Q: What surface of the target, a SnoaL-like domain protein, does this nanobody cover?

Target: MLKIQKNNTPKKESITINNQNTMDLTKISNPTVKNAIEALQANDKNAWYAFFTDDVTFTDDGRTMNFKSFFDNAFNHKEKFLTIDQVDNDGKNITGNFYAGQWGTFKVFFNFHQQADGKFNRLDIGQAR

Starting nanobody: QVQLQESGGGSVQAGGSLTLSCAASGYTDDLNYYGWFRQAPGKENEGVAAIDIRDGSTTYADSVKGRFTISRDNAKDTVYLRMNSLKPEDTAIYYCASDKSFFRYIEQYKYWGQGTQVTVSS

Co-folded model of the target and the binder:
Amino acid sequence: MLKIQKNNTPKKESITINNQNTMDLTKISNPTVKNAIEALQANDKNAWYAFFTDDVTFTDDGRTMNFKSFFDNAFNHKEKFLTIDQVDNDGKNITGNFYAGQWGTFKVFFNFHQQADGKFNRLDIGQAR
Amino acid sequence: QVQLQESGGGSVQAGGSLTLSCAASGYTDDLNYYGWFRQAPGKENEGVAAIDIRDGSTTYADSVKGRFTISRDNAKDTVYLRMNSLKPEDTAIYYCASDKSFFRYIEQYKYWGQGTQVTVSS
Repeated sequence: MLKIQKNNTPKKESITINNQNTMDLTKISNPTVKNAIEALQANDKNAWYAFFTDDVTFTDDGRTMNFKSFFDNAFNHKEKFLTIDQVDNDGKNITGNFYAGQWGTFKVFFNFHQQADGKFNRLDIGQAR
Repeated sequence: QVQLQESGGGSVQAGGSLTLSCAASGYTDDLNYYGWFRQAPGKENEGVAAIDIRDGSTTYADSVKGRFTISRDNAKDTVYLRMNSLKPEDTAIYYCASDKSFFRYIEQYKYWGQGTQVTVSS
């Protein structure tokens, strides 16, 4: 069974985006989406959640899902992109290979929906062809 | 109380086929999602296939797409996994799991079966 081992970290500091496990995200032209993906890649769920509205709607392969429950599990299992293959819709539609824990690696999309204040009020994800 | 019982496991040669069944009994009215997971010796649990029995929507792991089919018979409270073109890498204990919600990790499901062995020899 794959386990995410959380090392004892002194959490006095706020979580900063550190490039210790960086993937090239320069293809992502939308800066808010880029920063959100950086939080996901850094396994920083508090930073990730801060990009979304409290009432965000979320789908996985067209199924409406509970956003926090889904991503709490994703962060506990260190789910993350392995590649960024394509970026569309002004930087809001991301396609790449994604490590999804027990289900293994999928080619997926993350389609972000941004409201006027910059926060995301909807995220649609799923398997890409 | 809910019970899930897998059946249909066995030994086959590579290229063969098997169909697994997951029969649910007890108070099943709230069980909306069924998933098949598998564990090979010394390996982590893997998701294989899942179905929402309300609308028939399905999810498959990439390693089984095109070879495995999950289906339902709601009148019998039974979910099936038809496995074609079996490979030695499909050798594992296969578990059925069910809950009112979809989860990607078997340990999140409220109900699990005891598992059924599938062995594929080359």

A: It covers a patch where the target's helical Phe70 and His77 and loop residue Glu79 meet the stretch holding Gln102 and Trp103. Numbering runs sequentially along each chain, with no antibody scheme. Every structure and effect on binding described here is computed, not measured.

Q: Call the best design so far the template. What does A50S/T58Q/T59I/Y105R, in CDR2 and CDR3, do to it?

A: This step is predicted to be harmful. In the template, binder Ala50 and Thr59 rest against target Trp103, and binder Tyr105 hydrogen-bonds to target Glu79. The variant cannot be placed reliably, so its contacts offer no explanation.

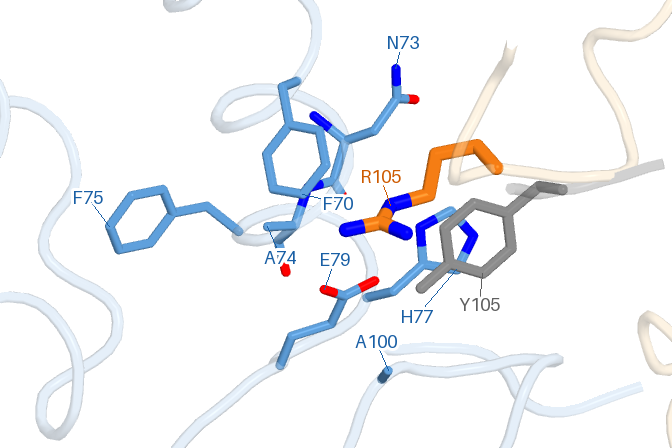
Y105R is overlaid on the earlier pose, with the old side chain gray, the new one orange, and target residues including His77 and Glu79 blue. Dashes in these pictures mark polar contacts in a single prediction; the text follows the consensus of the predictions, so the two can differ.

Q: What about R104Y, in CDR3?

A: The prediction is that it is harmful. Binder Arg104 forms a salt bridge with target Glu79 and lies against target Phe70 and Trp103. Neutral tyrosine cannot make that bridge, a plausible cause, though the variant's pose is uncertain.

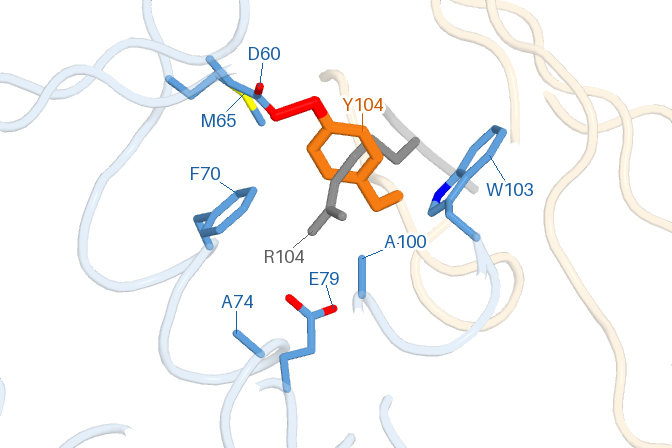
R104Y is shown with target Phe70, Glu79 and Trp103.

Q: And S57Y/T59I, in CDR2?

A: The pair is predicted to be very helpful and gives the new template. Where binder Ser57 only grazes target Arg63, tyrosine lies against it and hydrogen-bonds to target Asp61. Binder Ile59 meets target Trp103 as threonine does, with a more hydrophobic surface. The nanobody shifts, its Asp55 gaining a salt bridge to target Arg63 and its Asp62 a backbone hydrogen bond to target Trp103, while its Tyr105 leaves target Gly101 and Gln102. Neither substitution can be credited alone.

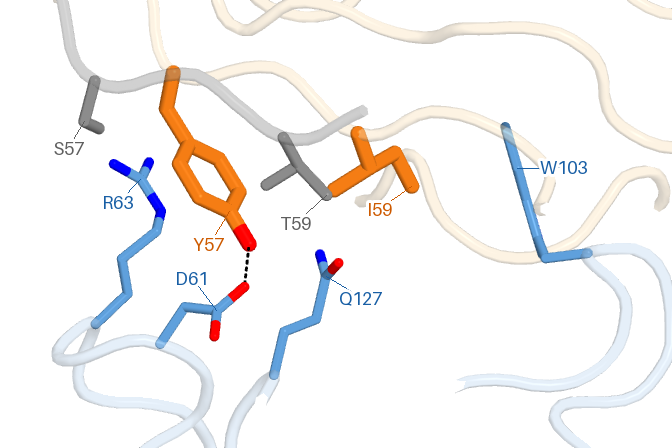
S57Y/T59I is shown with target Asp61, Arg63 and Trp103.

Q: How does D52P/D55Y/R104P/Y105F fare?

A: It is predicted to be very harmful. It removes the salt bridges from binder Asp52 and Asp55 to target Arg63, along with the polar links from binder Arg104 and Tyr105 to target Glu79. Prolines may also distort the loops, but no dependable pose emerges.

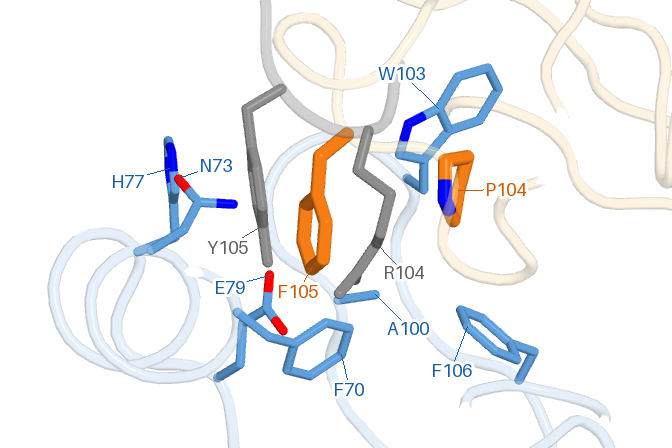
R104P/Y105F appears with target Phe70, His77, Glu79 and Trp103.

Q: What comes of Y57E/R104F?

A: A harmful effect is predicted. Binder Glu57 loses the tyrosine's bond to target Asp61, and binder Phe104 touches target Phe70 and Trp103 but cannot pair with Glu79. The nanobody also moves, breaking its salt bridges to target Arg63. Aromatic contact apparently does not repay these losses.

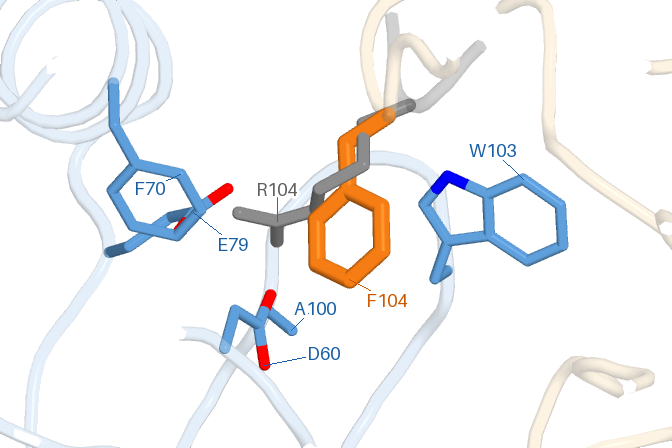
R104F appears with target Phe70, Glu79 and Trp103.

Q: And Y33Q/R54K/S101E/F102A, spread over all three CDRs?

A: This step is predicted to be helpful and is carried forward. None of the new side chains holds a lasting target contact. Binder Arg54 sits near target Arg63 and lysine does not, which may ease charge repulsion. Binder Tyr105 gains contact with target Phe70 and Ala74, and binder Glu107 with target His77, while binder Ile106 loses its backbone bond to target Gln102. The individual contributions cannot be separated.

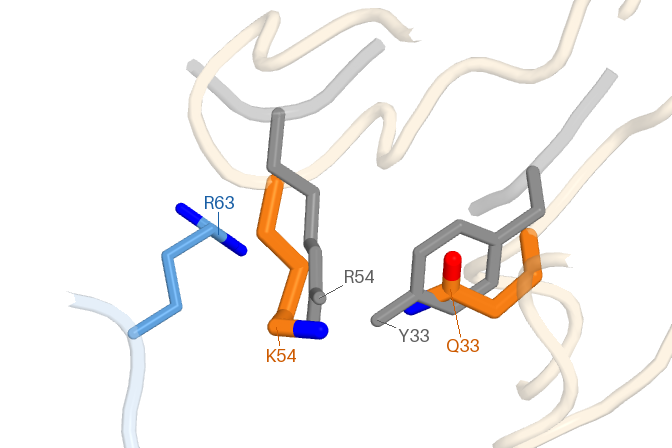
Y33Q/R54K is drawn with target Arg63.

Q: What does Y105F do alone?

A: Removing that hydroxyl is predicted to be harmful. The hydrogen bond to target Glu79 disappears, and the ring leaves target Ala74 and His77 for Met65, staying on Phe70 and Asn73. The hydroxyl probably holds the ring in place along the helix.

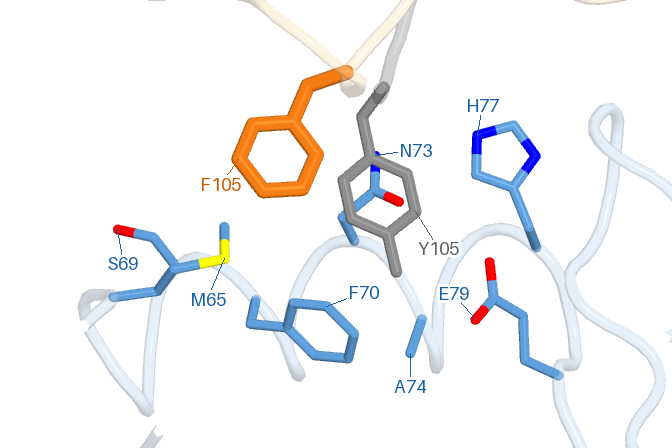
Y105F is drawn with target Met65, Phe70, His77 and Glu79.

Q: What about Y57S/I59T/F103G/R104Y?

A: The combination is predicted to be very harmful. Reverting the CDR2 pair gives up the bond to target Asp61, and binder Tyr104 lacks the salt bridge to target Glu79. Binder Asp55 also parts from target Arg63. New hydrogen bonds to target Arg63 and Ser69 seem insufficient compensation.

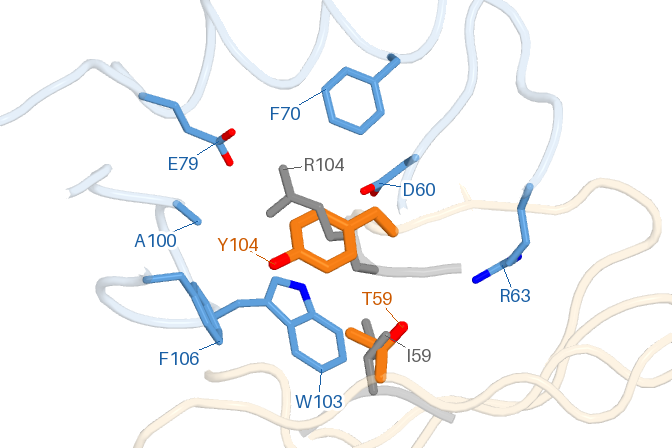
I59T/R104Y is shown with target Phe70, Glu79 and Trp103.

Q: And F103G by itself, in CDR3?

A: Alone it is predicted to be helpful, and it joins the template. Both phenylalanine and glycine merely brush target Met65, so contacts do not explain the gain. Glycine might let the loop settle more easily.

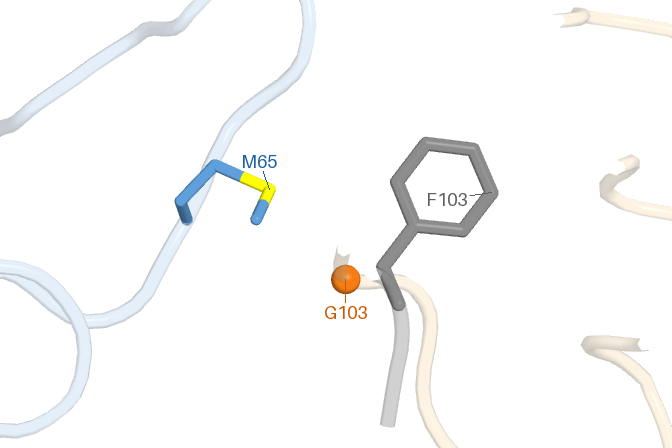
F103G is shown with target Met65.

Q: How does D55G/Y57F, in CDR2, turn out?

A: It is predicted to be harmful. Binder Phe57 still lies against target Asp61 and Arg63, but without the hydrogen bond. Glycine removes binder Asp55's salt bridge to target Arg63, and binder Asp52 loses its own. Ring contact seems not to replace this polar network, despite some new contacts elsewhere.

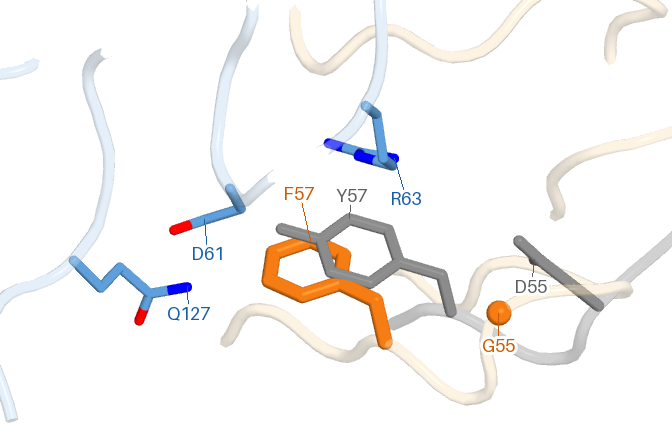
D55G/Y57F appears with target Asp61 and Arg63.

Q: What does E107D do in CDR3?

A: This substitution is predicted to be very harmful. Binder Glu107 rests on target His77 and hydrogen-bonds to it, whereas aspartate, one carbon shorter, hardly reaches it. Backbone hydrogen bonds from the nanobody framework to target Gln102 and Trp103 also go. With the charge unchanged, length is the likely issue.

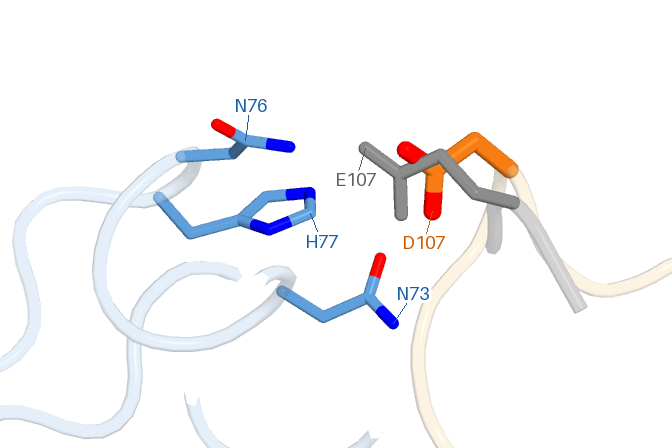
E107D appears with target Asn73, Asn76 and His77.

Q: And D52W/Y57S/I59L/E107T?

A: Together they are predicted to be harmful. In a shifted pose, binder Trp52 leans on target Arg63 and binder Ser57 hydrogen-bonds to it, but the salt bridges there and the bond to target Asp61 vanish. Binder Leu59 reaches target Phe106 as well as Trp103, and binder Thr107 bonds to target Asn73 instead of His77. The exchange looks unfavorable, even with a new bridge from binder Arg104 to target Asp60.

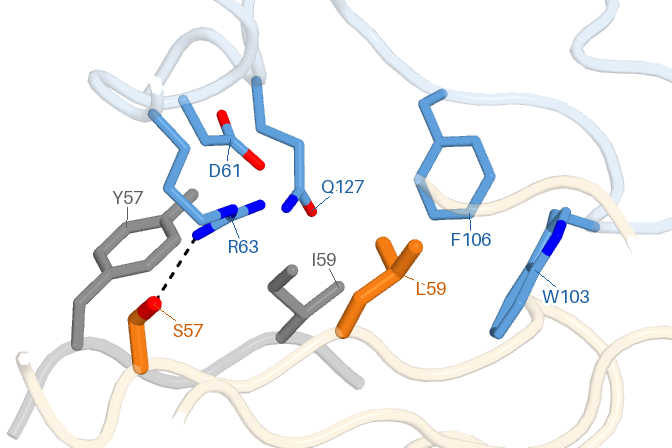
Y57S/I59L is drawn with target Asp61, Arg63, Trp103 and Phe106.

Q: What about A50Y, in CDR2?

A: It is predicted to be harmless, with no real change, so the template keeps alanine. Tyrosine lies against target Trp103, which alanine only skims, but the added contact brings no evident benefit.

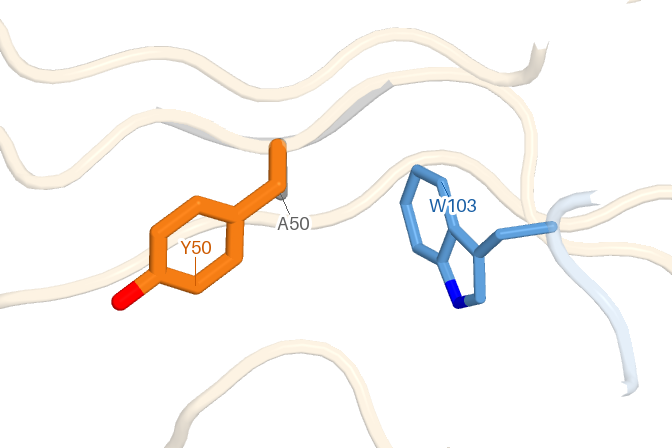
A50Y is drawn with target Trp103, the old binder overlaid on the new pose.

Q: How does Q33Y/Y57S/D99E/R104W fare?

A: The predicted effect is very harmful. Binder Trp104 keeps contact with target Trp103 but loses Glu79, and binder Ser57 loses target Asp61. Those losses probably outweigh the new hydrogen bond from binder Tyr33 to target Arg63. Binder position 99 makes no stable contact either way.

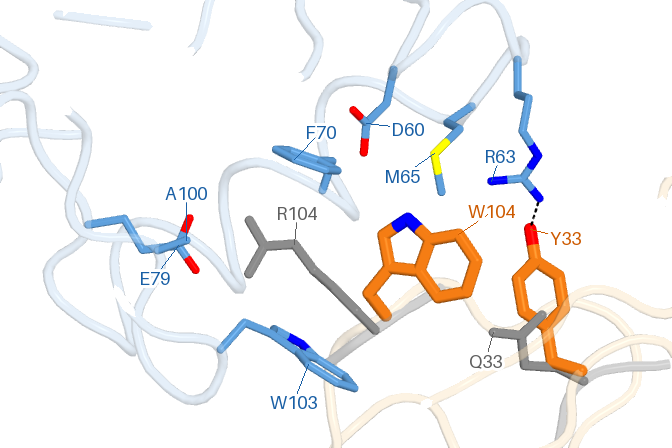
Q33Y/R104W is shown with target Arg63, Glu79 and Trp103.

Q: And R104S/Y105L?

A: This pair is also predicted to be very harmful. Both positions let go of target Glu79 as the nanobody moves, with serine bonding to target Asp60 and leucine touching target Phe106. Binder Glu107 ends up near target Glu79, probably repelling it, and framework residues Ala61 and Asp62 lose their hold on target Trp103.

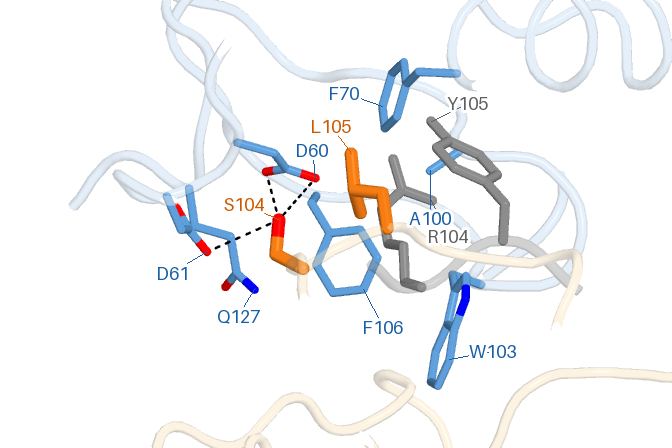
R104S/Y105L is shown with target Asp60, Trp103 and Phe106, the old binder overlaid on the new pose.

Q: What does R104Y do on the current template?

A: Here too it is predicted to be harmful. Tyrosine touches target Met65, Phe70 and Trp103 and hydrogen-bonds to target Asp60. It gives up arginine's salt bridge to target Glu79 and bond to the backbone of target Ala100, which suggests that these matter more than broad contact.

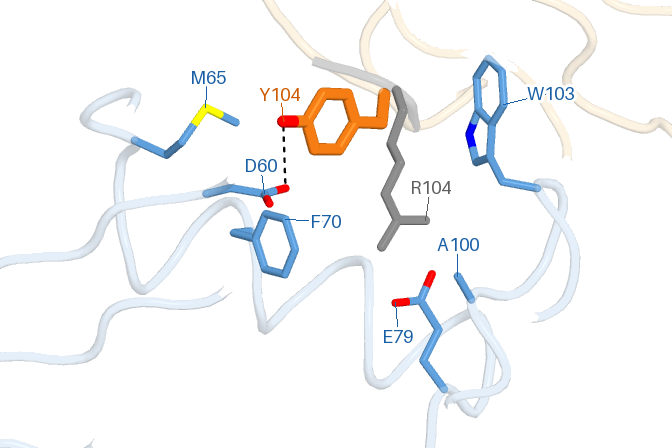
R104Y appears with target Asp60, Met65, Phe70, Glu79 and Trp103.

Q: Which design is best overall?

A: The one carrying Y33Q/R54K/S57Y/T59I/S101E/F102A/F103G. It is predicted to bind far better than the start, with a confidently modelled interface.

Its sequence: QVQLQESGGGSVQAGGSLTLSCAASGYTDDLNQYGWFRQAPGKENEGVAAIDIKDGYTIYADSVKGRFTISRDNAKDTVYLRMNSLKPEDTAIYYCASDKEAGRYIEQYKYWGQGTQVTVSS

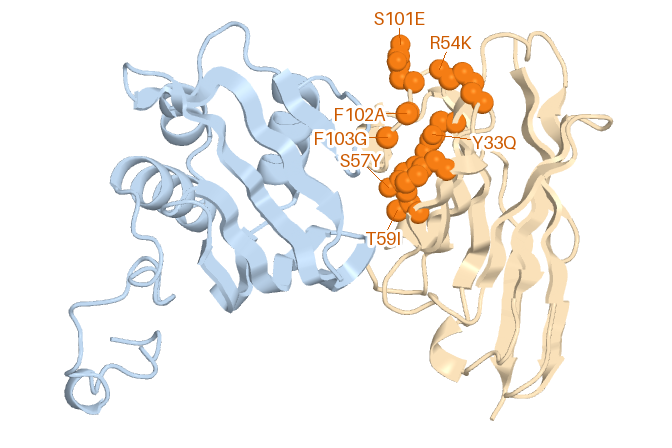
The whole final complex shows the target in pale blue and the binder in pale orange, with side chains that differ from the start as orange spheres.

Q: What does this target want from a binder?

A: In CDR3, the predictions favor Arg104's positive charge and Tyr105's hydroxyl for target Glu79, plus Glu107, long enough to reach target His77. Glycine suits binder position 103 better than phenylalanine.

In CDR2, they favor acidic Asp52 and Asp55 around target Arg63, Tyr57 bonding to target Asp61, and hydrophobic Ile59 on target Trp103, although this evidence comes from combined substitutions. The nanobody framework completes the modelled interface, with its Phe37 and Ala61 against target Trp103 and its Asn45, Gly47 and Asp62 making backbone hydrogen bonds along target Gln102 and Trp103.

The predictions argue against shortening binder Glu107, removing binder Tyr105's hydroxyl, or trading the salt bridges for aromatic bulk.